Biochemist: The target is large ribosomal subunit protein uL23, from candidate phyla bacteria: MAKTLIHRPVISEKSISQGTVNKYTFVVDKSASKPLIADAIAKLFKVTVEDVRIINQRGKLKRFRRVLAKRSDRKKAVVTLKSGDRIALFEENK

The starting design is a 91-residue minibinder: SSKKIAKFLKRADKQLERLMKEEGGIDDPELRSAMEQFRQALKSAVEYGKNDDKDVKKKIISALRELSKVAKKYGNTDIIILVNIILGVLQ

Co-folded model of the target and the binder:
């Protein structure tokens, strides 16, 4: 089974509606590297990627009465595009 | 809102169509058939104005999952990534 490099976007109204419209955040596979993510996004959406920032988000331990559980760790990538480039899929046009 | 979902689904359809024409994975008849079935369901839902209908949304998500299953079978990582992104927005 092919390992998926990018799992899903991180959508928030603040990150989408603010002036930093050339930055997109994705949940990515633990094995993902900056060059791999940049290439995948550039190829998939036909954009120029200027930067990729990795955020490693540790899962928190949570207690539900008698059971201790740990939420999954998440690796996120903040992808910065060349000025003027947009991912059309996420554009909210009128 | 139903207008935002409909517009998103239209953009998703165009992106999937582009991938089918530009990626080598479109040579696979099973993958092409799954893509076309999803696109037909999507167009029907958008055209009939049932974008906010829970049953319509469930059918679209089911078609996307089937597309992902076929894409995984043939190792088409670009289609898998795009489908995962679309599902992530819909769910």
């Amino acid at each position: 089974m092919a390992k998926t490099l990018i799992h899903r976007p991180v959508i928030s109204e603040k990150s989408i509606s603010q002036g930093t419209v050339n930055k997109y955040t994705f949940v990515v596979d633990k094995s993902a590297s900056k060059p791999l993510i940049a290439d995948a996004i550039a190829k998939l959406f036909k954009v120029t990627v200027e930067d990729v920032r990795i955020i490693n988000q540790r899962g928190k331990l949570k207690r539900f009465r008698r059971v201790l559980a740990k939420r999954s760790d998440r690796k996120k990538a903040v992808v910065t595009l060349k000025s003027g480039d947009r991912i059309a899929l996420f554009e909210e046009n009128k | 809102s139903s207008k935002k979902i409909a517009k998103f689904l239209k953009r998703a359809d165009k992106q999937l169509e582009r991938l089918m024409k530009e990626e080598g994975g479109i040579d696979d008849p099973e993958l092409r058939s799954a893509m076309e079935q999803f696109r037909q369901a999507l167009k029907s839902a958008v055209e009939y104005g049932k974008n906010d209908d829970k049953d319509v949304k469930k059918k679209i998500i089911s078609a996307l999952r089937e597309l992902s299953k076929v894409a995984k079978k043939y190792g088409n990582t670009d289609i898998i990534i795009l489908v995962n992104i679309i599902l992530g927005v819909l769910q």

How does it sit?

Structural biologist: Structures and outcomes here are computed, not measured, and could be mistaken. The binder uses helices 1 and 4. On helix 4, I81, L82 and I85 cover a hydrophobic patch formed by target I6, P9, F26, L44, F45 and F90, while D78 pairs with target K43. On helix 1, F8 rests against target L89, and R11 hydrogen-bonds to the target backbone at A88, L89 and E91.

Biochemist: With binder mutations R11D, K72L and L82N, would it hold the target more firmly?

Structural biologist: No, far less firmly in the prediction, with no reliable pose. R11D shortens a backbone-binding side chain and reverses its charge, while L82N makes a contact with target L44 and F45 polar. Either could hurt. K72, on helix 3, has no stable contact to lose. The starting design remains the parent, meaning the best so far.

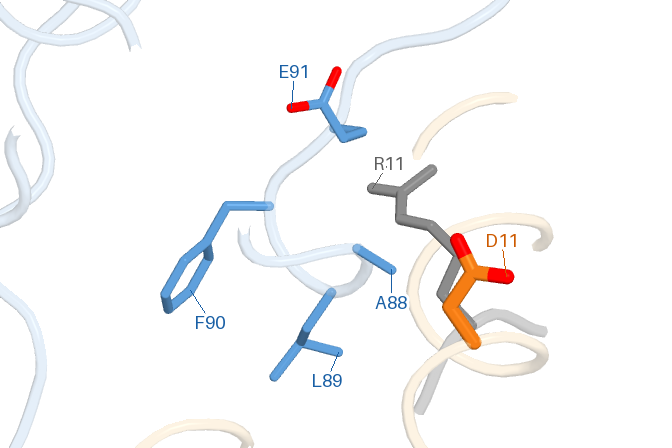
R11D laid onto the parent's pose, with the old side chain gray, the new one orange, and target A88, L89, F90 and E91 blue. Each close-up shows one of several predicted models, with close polar atoms joined by dashes; only those that persist from model to model count as bonds in the text.

Biochemist: How would F8D with R18K change engagement?

Structural biologist: Predicted engagement weakens. Both helix 1 positions let go: F8 of target L89, and R18 of target K46 and the L44 backbone. Binder R11 also loses its hydrogen bond to target L89. Aspartate probably suits that leucine poorly, though the mutations aren't separated.

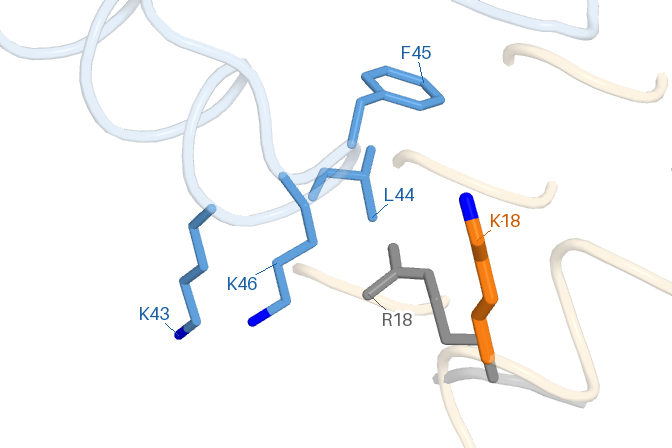
R18K beside target K43, L44, F45 and K46.

Biochemist: Where does N84H stand relative to the parent?

Structural biologist: About level in predicted binding, so it isn't kept. On helix 4, asparagine only brushes the target, whereas histidine packs against target T4 and hydrogen-bonds to it. Binder I80 loses that same threonine, so this may simply be an exchange.

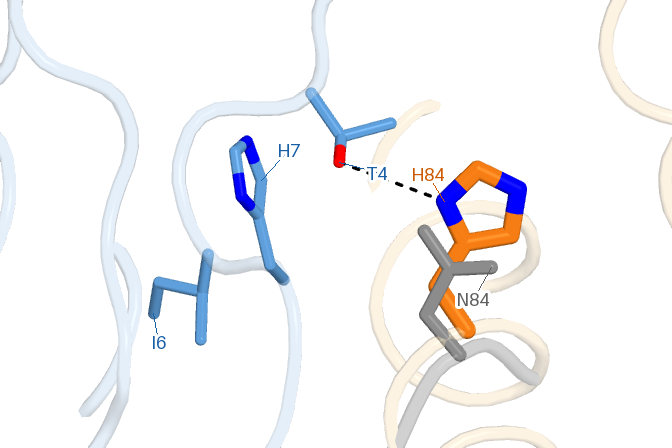
N84H beside target T4, I6 and H7.

Biochemist: Does A12D with G88S cost us anything?

Structural biologist: Yes, predicted binding drops. Serine on helix 4 gains packing against target P9, but binder R11 loses its hydrogen bonds to target L89 and E91. The neighboring aspartate, still only grazing that leucine, may disturb the arginine.

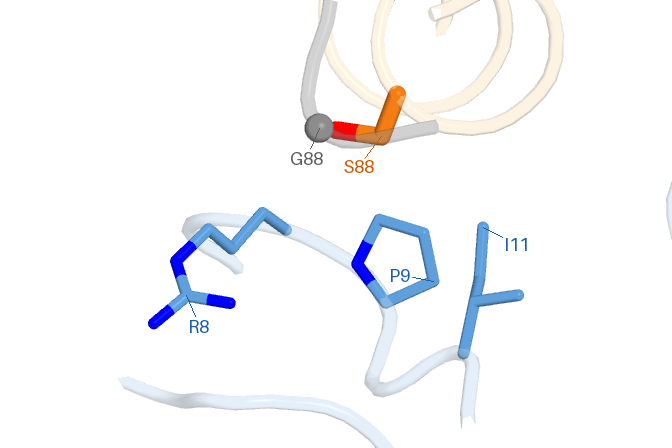
G88S beside target R8, P9 and I11.

Biochemist: Would S33A with T77Q give a firmer hold?

Structural biologist: Yes, the modelled hold is firmer, and this becomes the parent. Position 33, on helix 2, stays out of contact, and Q77 on helix 4 just reaches target K3 and L5. Binder N84 now bonds to the target's I6 backbone and packs against its H7, although binder R18 loses its contacts. The benefit may be indirect, through how helix 4 settles.

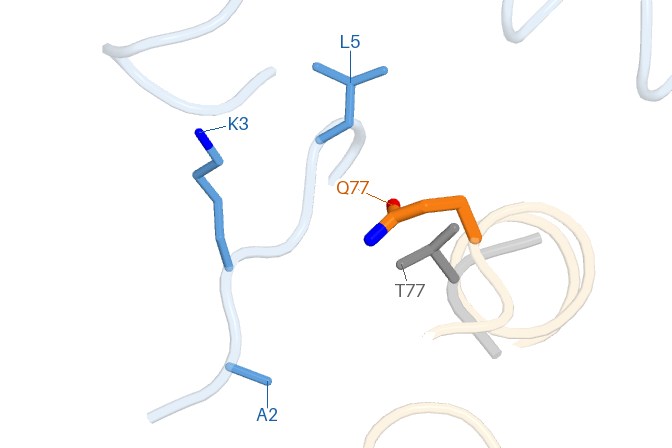
T77Q beside target A2, K3 and L5.

Biochemist: What do A12F, L19V and V89E do to engagement?

Structural biologist: They weaken it greatly in the prediction. On helix 1, F12 gains packing against target L89, while the shorter V19 nearly loses target L44. On helix 4, E89 lies against target P9. A charge on that nonpolar surface could be costly, but this trial cannot assign blame.

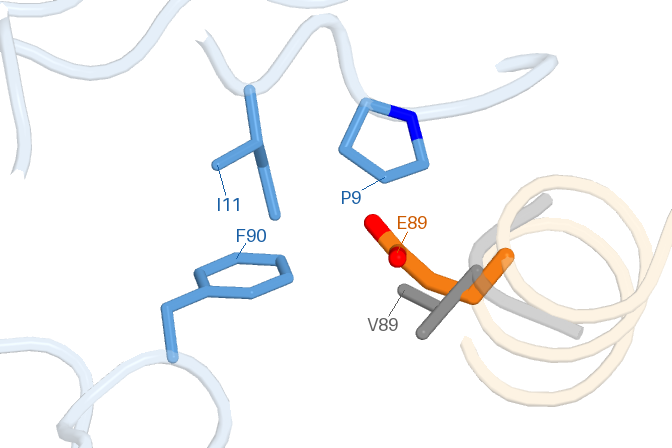
V89E beside target P9, I11 and F90.

Biochemist: Where does I85L alone place?

Structural biologist: Ahead of the parent in predicted binding, and it is carried forward. Leucine keeps this helix 4 position's contacts with target P9, F26, F45 and F90 and adds R8. Binder R18 also regains target L44 and K46. Leucine is the same size but branches farther from the backbone, which probably fits the patch better.

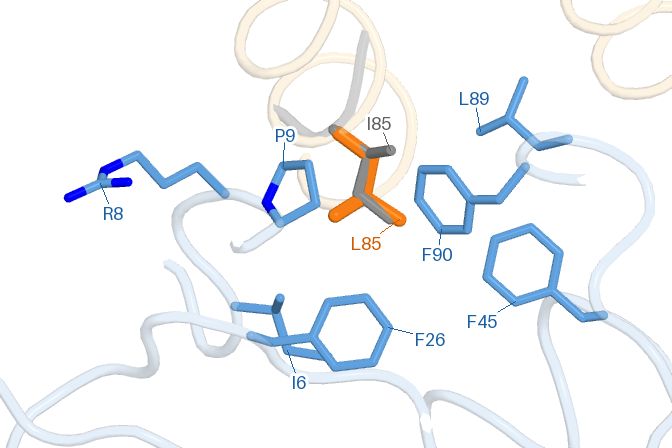
I85L among target R8, P9, F26, F45 and F90.

Biochemist: Is there a price for F8S, A12S and D78P?

Structural biologist: Yes, a large loss of predicted binding. Both serines only skim target L89, and binder R11 loses its bonds to target L89 and E91. Proline removes the salt bridge to target K43 and most contact with L44, and might also distort helix 4.

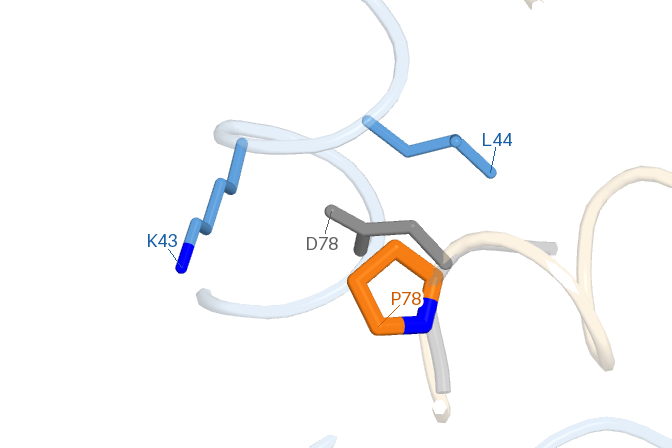
D78P beside target K43 and L44.

Biochemist: Would the binder grip more firmly with L19F and V89D?

Structural biologist: No, the predicted grip is far weaker, and no trustworthy pose emerges. In the parent, L19 meets target L44 and V89 meets target I11. Phenylalanine may crowd its site, and another poor result with an acid at binder position 89 suggests that charge is unwelcome there.

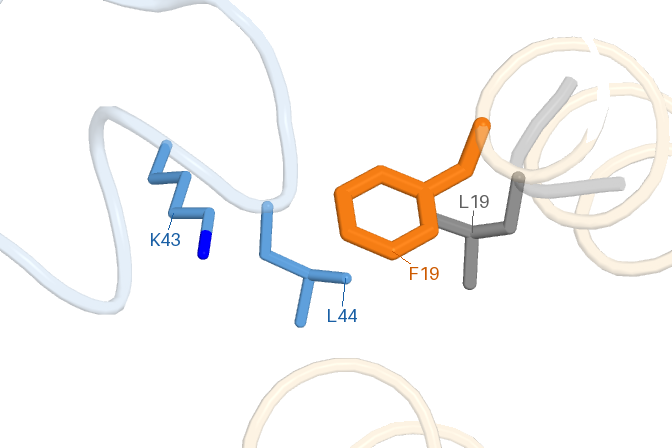
L19F laid onto the parent's pose beside target K43 and L44.

Biochemist: How does engagement respond to I80N with L85S?

Structural biologist: It is predicted to fall sharply, again without a dependable pose. The parent's I80 rests on target T4, and its L85 fills the patch around target F26 and F45. A small polar serine would presumably leave that surface poorly covered, though I80N may contribute.

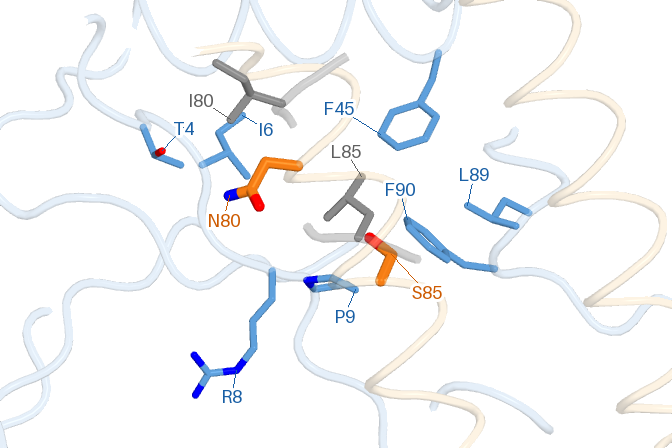
L85S and I80N with target T4, I6, P9, F45 and F90.

Biochemist: How does a variant with F8E, D78L and I80V compare with the parent?

Structural biologist: It falls far behind in computed binding. All three positions keep their packing, and L78 even adds target A40. However, the salt bridge to target K43 disappears, as do binder R11's bonds to target L89 and E91. Glutamate against that leucine is a plausible culprit.

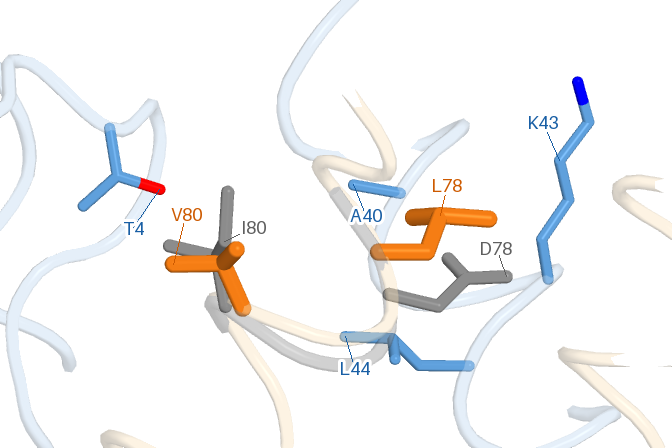
D78L and I80V with target T4, A40, K43 and L44.

Biochemist: Do R11N, Q15I and M35V cost any binding?

Structural biologist: No, predicted binding improves, and all three enter the parent. Asparagine keeps arginine's hydrogen bonds to the target backbone at A88, L89 and E91, so these apparently need no positive charge. I15, on helix 1, gives up glutamine's bond to target L44 but packs against L89 as well as F45, plausibly extending the hydrophobic interface. Position 35, on helix 2, makes no lasting contact. No single mutation can take the credit.

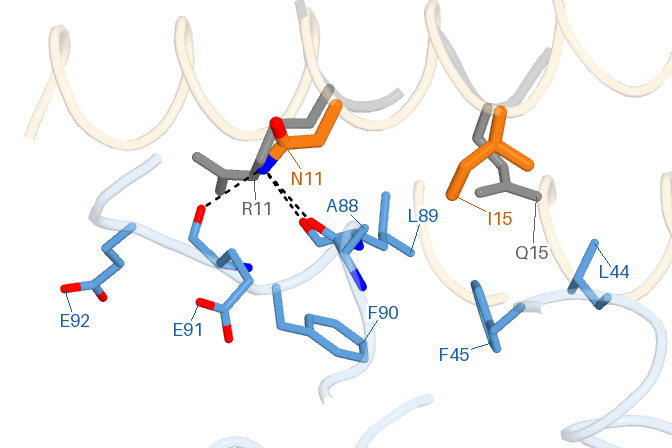
R11N and Q15I with target L44, F45, A88, L89 and E91.

Biochemist: Would K4R, K58R and D78E tighten the hold?

Structural biologist: No, the expected hold is about the same, and the parent stays. R4 on helix 1 packs against target E92, while position 58 on helix 3 remains out of contact. E78 keeps target L44 but loses the K43 salt bridge, suggesting that pairing is dispensable or compensated.

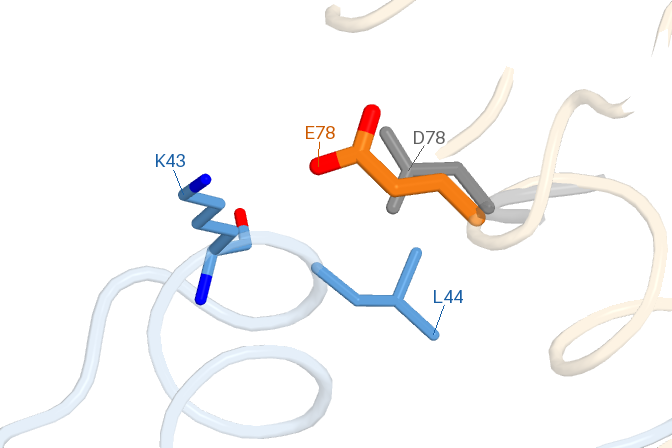
D78E beside target K43 and L44.

Biochemist: How would R18M alter engagement?

Structural biologist: Modelled engagement is essentially unchanged, so arginine stays. Methionine still lies against target K46. It loses the backbone bond to target L44 but also removes a positive charge near that lysine, and the effects may cancel.

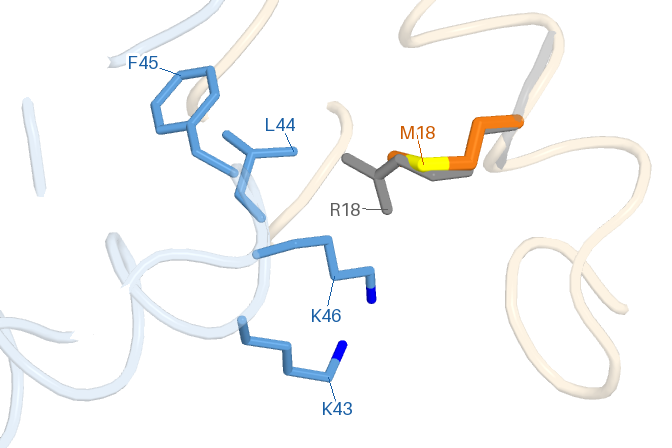
R18M beside target K43, L44, F45 and K46.

Biochemist: Where does K4R stand by itself?

Structural biologist: Level with the parent in predicted binding, and it isn't retained. Lysine hardly reaches target E92, whereas arginine forms salt bridges with target E13 and E92. Binder I80 meanwhile loses target T4. Salt bridges compete with water, which may explain the lack of benefit.

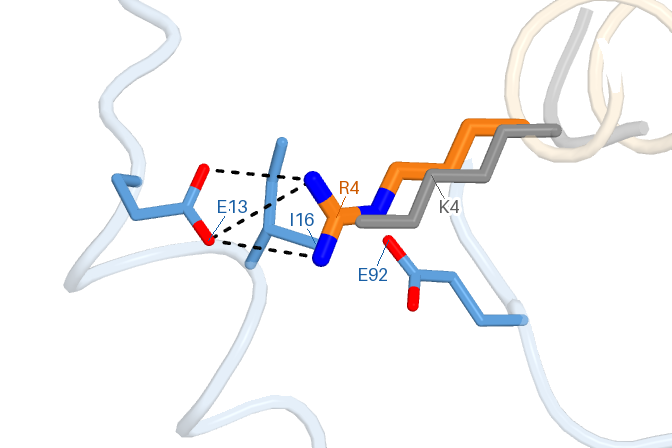
K4R beside target E13, I16 and E92.

Biochemist: Do we lose anything with E36N and A41E?

Structural biologist: No, predicted binding holds, and the parent is unchanged. Neither helix 2 position has a stable target contact before or after, which probably explains it.

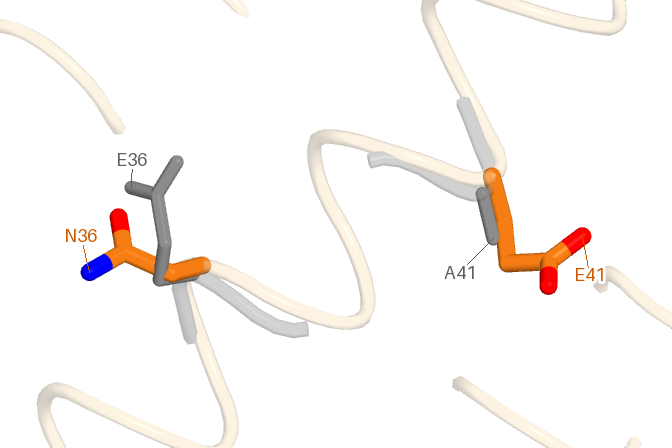
E36N and A41E, with no target residue close enough to draw.

Biochemist: Which design is best overall?

Structural biologist: The one carrying R11N, Q15I, S33A, M35V, T77Q and I85L. It has a confidently modelled interface and is predicted to bind far better than the start: SSKKIAKFLKNADKILERLMKEEGGIDDPELRAAVEQFRQALKSAVEYGKNDDKDVKKKIISALRELSKVAKKYGNQDIIILVNLILGVLQ

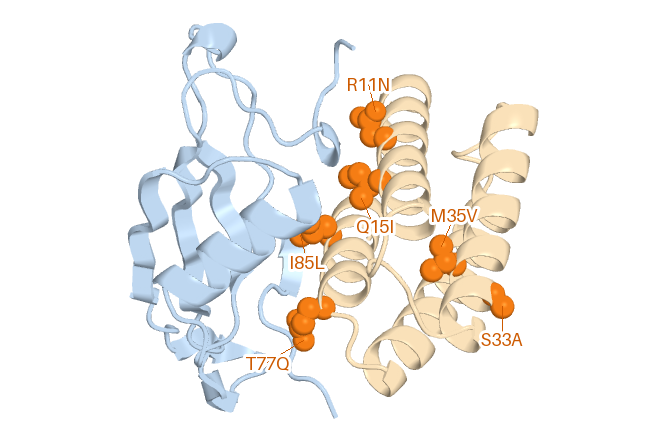
The final complex, with the target pale blue, the binder pale orange and the changed side chains as orange spheres.

Biochemist: So what does this target want from a binder?

Structural biologist: The predictions favor well-fitted hydrophobic side chains: leucine at binder position 85 against target P9, F26 and F45, supported by binder F8, I15, I81 and L82 across target I6, L44, F45, L89 and F90. Around these, they favor polar groups that reach the target backbone, as binder N11, Q77 and N84 do. Binder D78 and E22 pair with target K43 and K46, but extra salt bridges from position 4 bring no clear gain, and position 18 tolerates methionine.

They disfavor acids at binder positions 8, 11, 12 and 89, polar replacements at 8, 80, 82 and 85, and proline at 78. Those warnings all come from combined mutations, so each remains an inference.